# Fitting a minibinder to the sheet of a YebF family protein

The surface this binder covers is a stretch of beta sheet, where hydrophobic side chains lie among charged ones, together with a neighboring patch of arginines and a tryptophan. It belongs to a YebF family protein from Enterobacterales.

Target sequence: MKIRKKLTFVIVFVLATYYIGNEIQAFVEGTGPSCDTLTYEQAMETISKDYLEYRMPRWDRDSEKLGTRSPVLSFDKENTQLSDVYFVPFKAEGTRGVISYFAIYDCKRGVVEYSVE

Starting binder, 64 residues: SDAPPLRALGIDPNSPNLAEDLRQKIEDYENGLVEDADSPDYAPEDSYLYRFAKKKLAEVEAAQ

The predicted pose of the binder on its target:
């Protein structure tokens, strides 16, 4: 009986430690879906909404460069790559200019980052 | 593949000085010398590319 009690405590402790470690990892990495469960079209839709409805209204830099708050977005599907995130080359075209970006869509965190190409 | 995030950082994946290129970008993020540093929500730790650069630098240095 003493051996069973020790084994039971060890098993419970190991399972509890594993569970707590998984919760910490989910908090750090985010709780959204893995990018590989999303289609390219879903990823483009999210990036478009984030760019037009979040980034541009909060920061005038792009609208000033492009001459509009409603640029035409062109996504480069052929050069899109999927890893733990979507890497999506795209262009924002306005009346005064064009900006070429990489969109880095972190599906688990639900955020989009932009890097000038 | 590491090529896409390195290109997004503006780093040649085949750079002969990859560790130094990564150190320079990490320093730029930490000093707010990147274009998005003027954003109202700027924090380098929130950048995927910053976290990638730090992880990649550690891997490159461990291989030396």
């Amino acid at each position: 009986m003493k051996i069973r009690k020790k084994l039971t405590f060890v098993i419970v402790f190991v399972l509890a430690t594993y569970y707590i470690g998984n919760e910490i990892q989910a908090f750090v990495e985010g709780t959204g879906p893995s990018c590989d469960t999303l289609t390219y079209e879903q990823a483009m839709e999210t990036i478009s909404k984030d760019y037009l409805e979040y980034r541009m209204p909060r920061w005038d830099r792009d609208s000033e460069k492009l001459g509009t708050r409603s640029p035409v977005l062109s996504f480069d599907k052929e050069n899109t790559q999927l890893s733990d995130v979507y890497f999506v080359p795209f262009k924002a075209e306005g009346t005064r200019g064009v900006i070429s970006y990489f969109a880095i869509y972190d599906c688990k965190r639900g955020v989009v980052e932009y890097s000038v190409e | 593949s590491d090529a896409p995030p390195l290109r997004a950082l503006g780093i040649d994946p085949n750079s002969p000085n990859l560790a130094e290129d990564l150190r320079q970008k990490i320093e730029d993020y930490e000093n707010g010398l990147v274009e998005d540093a003027d954003s109202p929500d700027y924090a380098p730790e929130d950048s995927y590319l910053y976290r990638f650069a730090k992880k990649k630098l550690a891997e490159v240095e461990a291989a030396q």

The binder meets the sheet with helices 1 and 3, while an acidic loop runs past the target's R55, R58, W59 and R61. All structures and binding effects here are computed rather than measured, so they may be mistaken. Each variant is built on the baseline, the best design so far, and every edit is to the binder.

## Around the sheet and the arginine patch

What does Y48L do at the start of helix 3?

Result: The prediction is essentially unchanged. Tyrosine hydrogen-bonds to the target's D84 and lies against V85, F87 and I104. Leucine keeps I104 and the backbone hydrogen bond to E113, but the binder's R51 loses its salt bridge to D106. A smaller hydrophobic side chain seems adequate here.

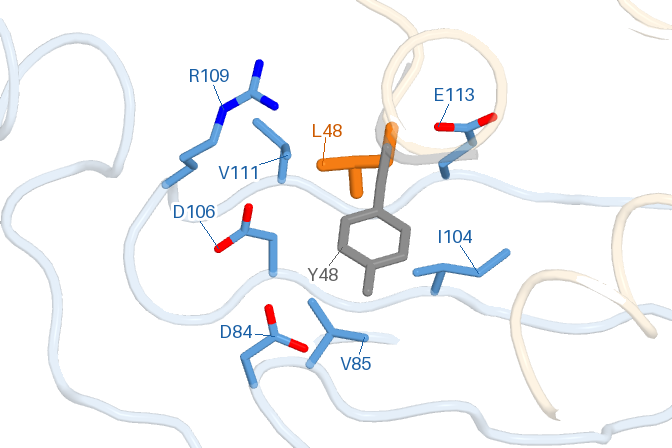
Y48L near the target's D84, I104 and E113, with the old side chain gray, the new one orange and target residues blue. The close-ups each come from a single predicted structure, whose polar contacts are dashed; the text follows the consensus of the predictions, so the two can differ.

Does D38N, which removes a charge from the acidic loop, matter?

Result: It is predicted to be harmless. Aspartate pairs with the target's R61 and rests against W59. Neutral asparagine loses the salt bridge and only grazes W59, which suggests that this pairing contributes little.

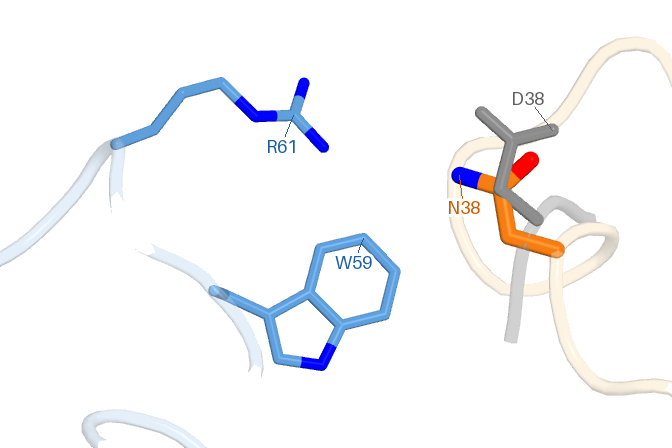
D38N beside the target's W59 and R61, with the old binder overlaid on the new pose.

How does A8T fare in helix 1?

Result: It comes out level in the prediction. Threonine keeps alanine's contact with the target's F102 but loses the backbone hydrogen bond to S115. The site appears to have room for a small branched side chain.

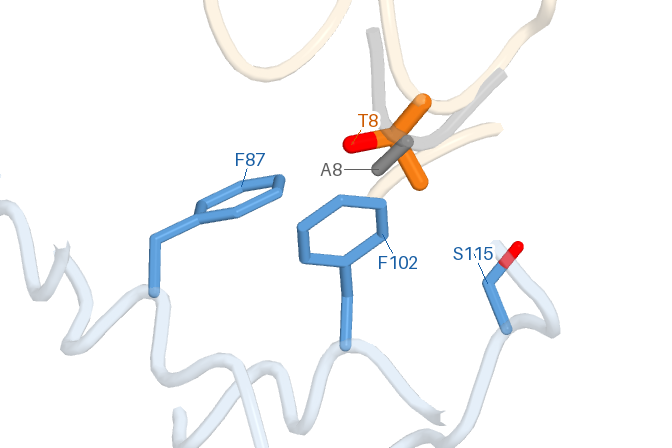
A8T among the target's F87, F102 and S115.

What about D36T, back in the loop?

Result: Predicted binding is about the same. Aspartate pairs with the target's R55 and touches W59, whereas threonine makes no lasting contact. The binder's E35 picks up R55, perhaps covering the loss.

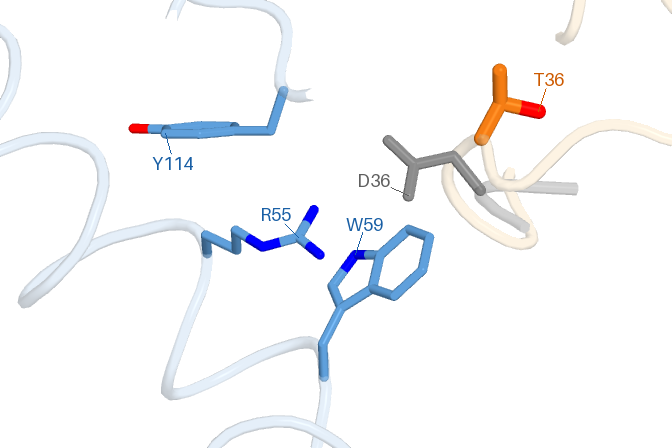
D36T near the target's R55, W59 and Y114.

And D38E, which keeps the charge but lengthens the side chain?

Result: The score hardly moves. Glutamate holds neither of aspartate's target partners, W59 and R61, and the binder's D41 lets go of R58. Exposed salt bridges compete with water, which may explain why these seem expendable.

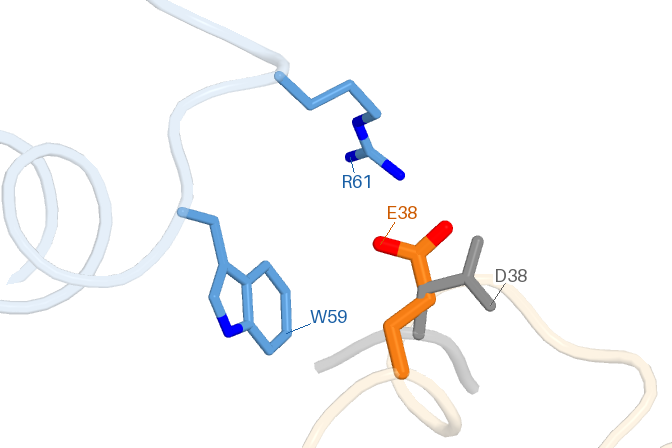
D38E beside the target's W59 and R61.

## The first turn of helix 3

What happens with D41S/L49E, one edit in the loop and one in helix 3?

Result: The pair is predicted to be harmful. Serine gives up the salt bridge to the target's R58. At position 49, leucine lies against I104 and E113; glutamate keeps I104 and hydrogen-bonds to S115, but brings a negative charge close to E113. Repulsion is a plausible cause, though neither edit is tested alone.

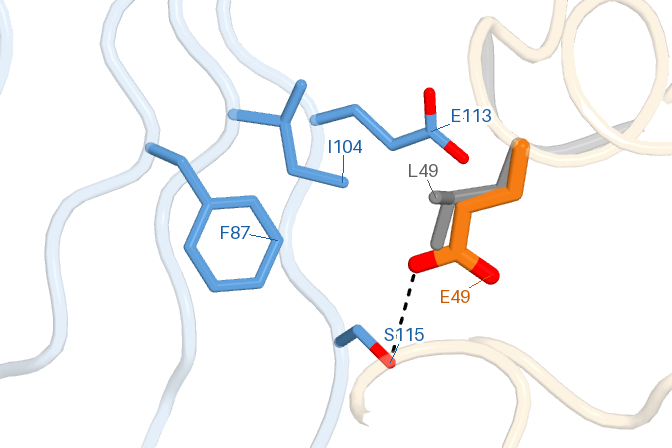
L49E among the target's F87, I104, E113 and S115.

How does the aromatic edit L49Y compare?

Result: It is far less likely to bind, by the model. The binder has no reliable placement, so new contacts cannot be read. Leucine's spot against the target's I104 and E113 may be too tight for a ring with a hydroxyl.

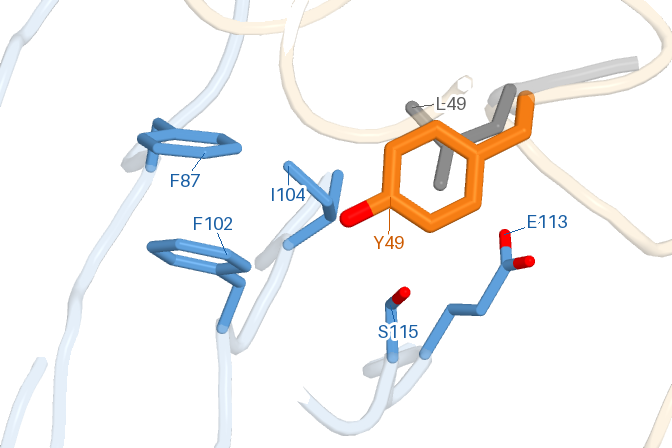
L49Y with the target's F102, I104, E113 and S115.

What does Y48R do, with two target aspartates nearby?

Result: It comes out behind in the prediction. Arginine forms salt bridges with the target's D84 and D106, but loses tyrosine's contacts with F87 and I104, and the binder's R51 loses D106. Since leucine keeps I104 and is tolerated, hydrophobic contact probably matters more here than charge pairing.

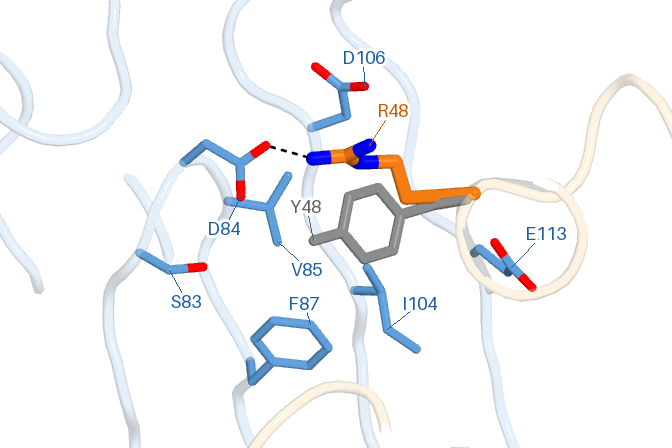
Y48R near the target's D84, V85, I104 and D106.

What if a loop edit and a helix edit are combined as D36G/Y48L?

Result: Predicted binding is much weaker, and the model cannot place the binder with confidence. Glycine removes the side chain that meets the target's R55 and W59, while leucine replaces the ring beside D84 and F87. Y48L alone is neutral, as is D36T, so glycine's flexibility or the combination may be responsible.

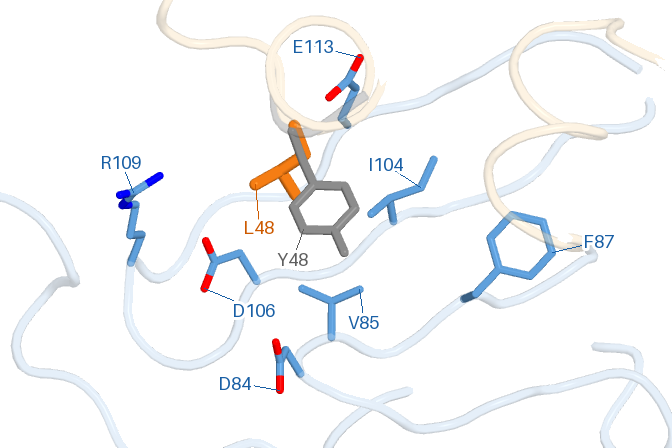
Y48L, from the D36G/Y48L variant, near the target's D84, F87 and I104.

Where does L49D land?

Result: It is far inferior by the score, with no dependable pose to inspect. Aspartate would replace leucine's greasy contact with the target's I104 by a short, charged side chain near E113, probably a poor match for both.

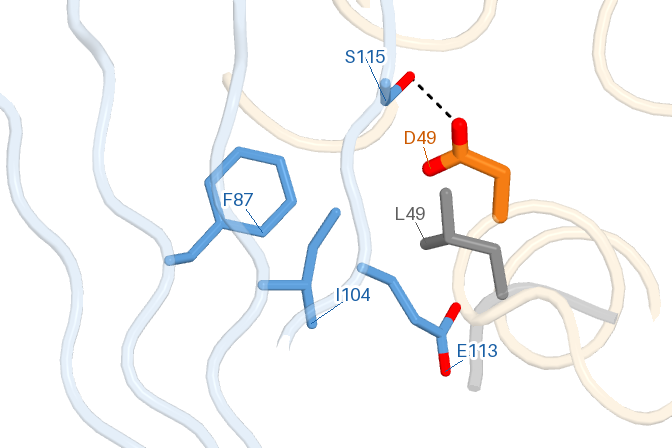
L49D with the target's F87, I104, E113 and S115.

## Helix 1 and the long loop

What comes of R7Y/D36E, in helix 1 and the loop?

Result: The prediction shows no real change. Tyrosine settles against the target's F102, which arginine only brushes. Glutamate loses the R55 salt bridge and just skims W59 and Y114, while the binder's Y48 slips from D84 and F87. Gains and losses may cancel.

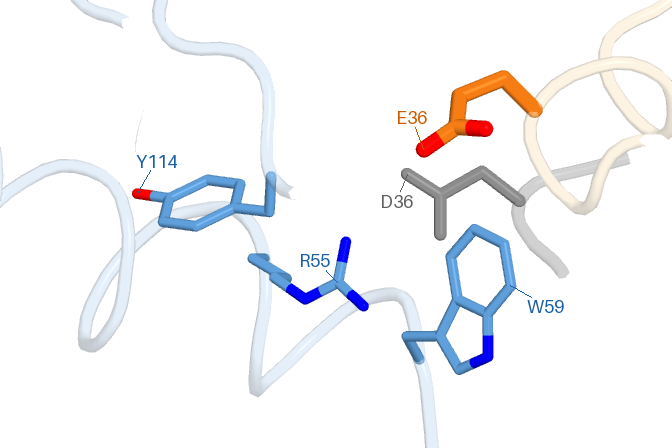
D36E, from the R7Y/D36E variant, near the target's R55, W59 and Y114.

What does D46K, a charge reversal just before helix 3, bring?

Result: It comes out ahead in the prediction and becomes the baseline. Aspartate has no stable target contact, but lysine reaches F27 on a target helix. Its long hydrocarbon stem can lie against an aromatic ring, which may explain the gain. The acidic loop also rearranges, with the binder's E35 taking over the target's R55 and W59 from D36.

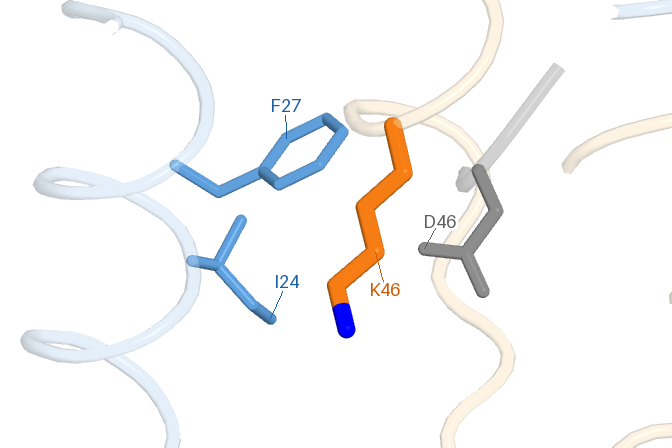
D46K beside the target's I24 and F27.

## Side chains facing the sheet

On the D46K baseline, how does L49F do?

Result: This variant is less likely to bind, by the model. Phenylalanine still touches the target's I104 and E113 and adds S115, but the backbone hydrogen bond that L49 makes to E113 in this baseline disappears. As with tyrosine, the ring may be too bulky to let the helix sit close.

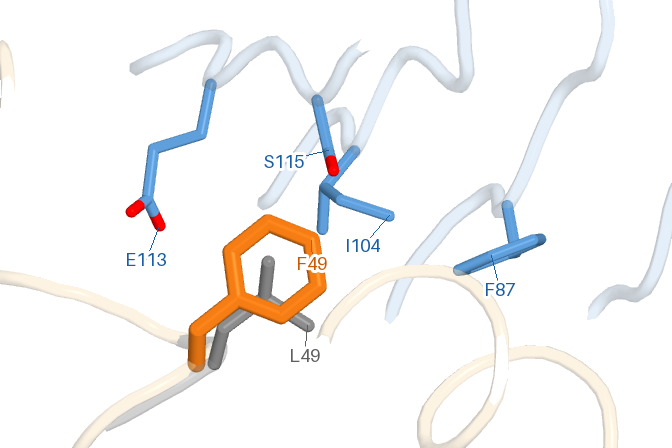
L49F among the target's F87, I104, E113 and S115.

What is the effect of A8K in helix 1?

Result: The edit is predicted to be harmful. Lysine keeps alanine's contacts with the target's F87 and F102, but the backbone hydrogen bond to S115 goes and the binder shifts. Threonine loses that bond without penalty, so lysine's length or charge is the likelier problem.

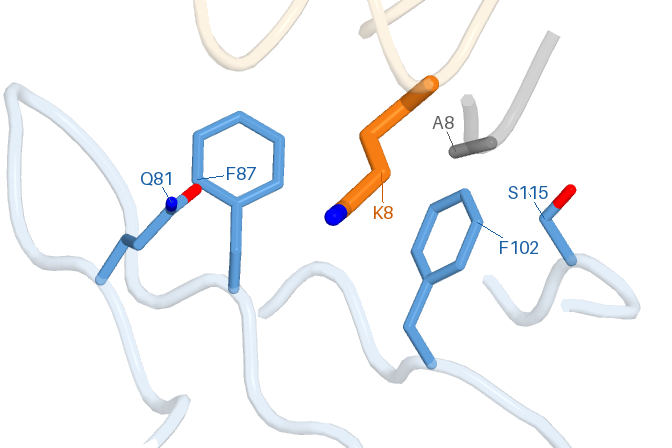
A8K near the target's F87, F102 and S115.

And P5F, earlier in the same helix?

Result: Predicted binding is stronger, and the edit joins D46K in the baseline. Proline by now makes only glancing contact with the target's F87. Phenylalanine lies against both V85 and F87, and the binder's Y48 regains close contact with D84. The ring probably covers hydrophobic surface that proline leaves open.

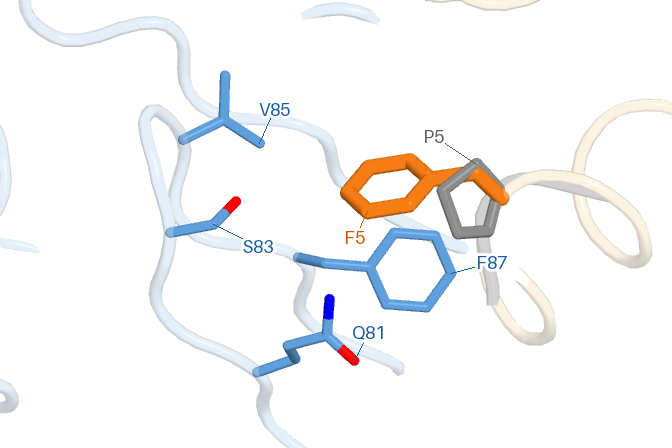
P5F beside the target's V85 and F87.

## Around the target's E113

What do the two conservative loop edits D36E/S47T do together?

Result: The pair is superior by the score, and both edits are carried forward. Position 36 stays near the like-charged target E113, and threonine loses serine's hydrogen bond to that residue. The binder's F5 gains contact with I104, but L49 loses side-chain contact with E113. These contacts do not clearly explain the gain, and neither edit can take the credit alone.

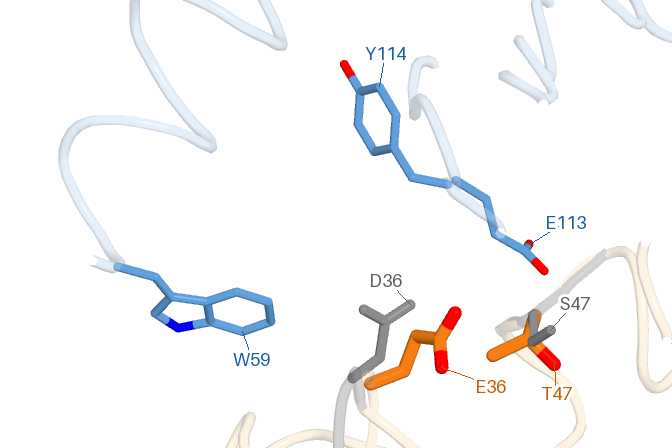
D36E/S47T with the target's W59, E113 and Y114.

How does Y29E, in helix 2, affect this baseline?

Result: It falls behind in the prediction and is not kept. Tyrosine has only a faint contact with the target's E113, and glutamate has no consistent one. Elsewhere, the binder's K46 leaves F27 and E35 loses R55. The tyrosine may support the loop from within the binder.

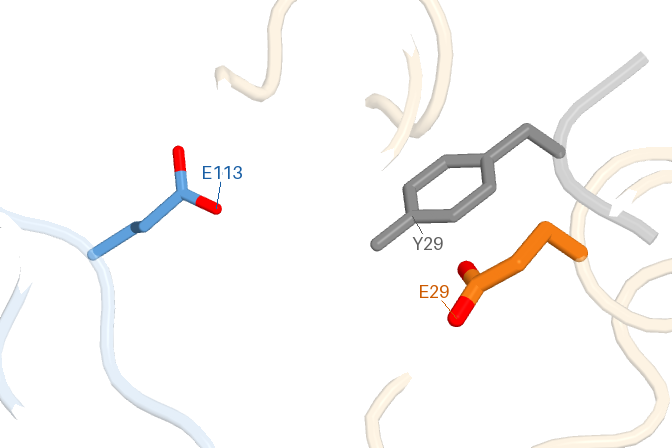
Y29E near the target's E113.

## The whole interface

The best design is P5F/D36E/D46K/S47T. It comes out far ahead of the start in the prediction, with a confidently modelled interface.

Final sequence: SDAPFLRALGIDPNSPNLAEDLRQKIEDYENGLVEEADSPDYAPEKTYLYRFAKKKLAEVEAAQ

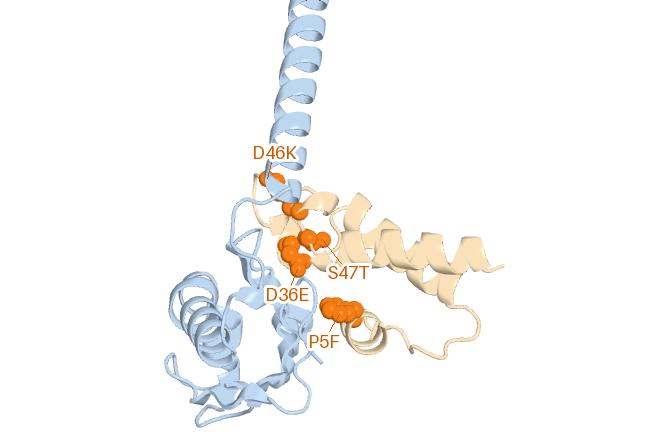
The final complex, with the target pale blue, the binder pale orange and the side chains that differ from the start as orange spheres.

The predictions favor hydrophobic cover for the target's V85, F87, F102 and I104. On the binder, that means phenylalanine at position 5, a small residue at 8, tyrosine or leucine at 48 and leucine at 49. Backbone hydrogen bonds from 48 and 49 to the target's E113 accompany this packing.

At the edge of the site, they favor lysine at binder position 46, which in the final model lies against the target's I24 and F27 and pairs with E23. E36 and T47 are favored as a pair, and Y29 is worth keeping. The binder's E35 ends up paired with R55 and R61, though individual salt bridges from the acidic loop appear replaceable.

The model disfavors aromatic or acidic side chains at binder position 49, arginine at 48, lysine at 8, glutamate at 29, and glycine at 36 combined with leucine at 48.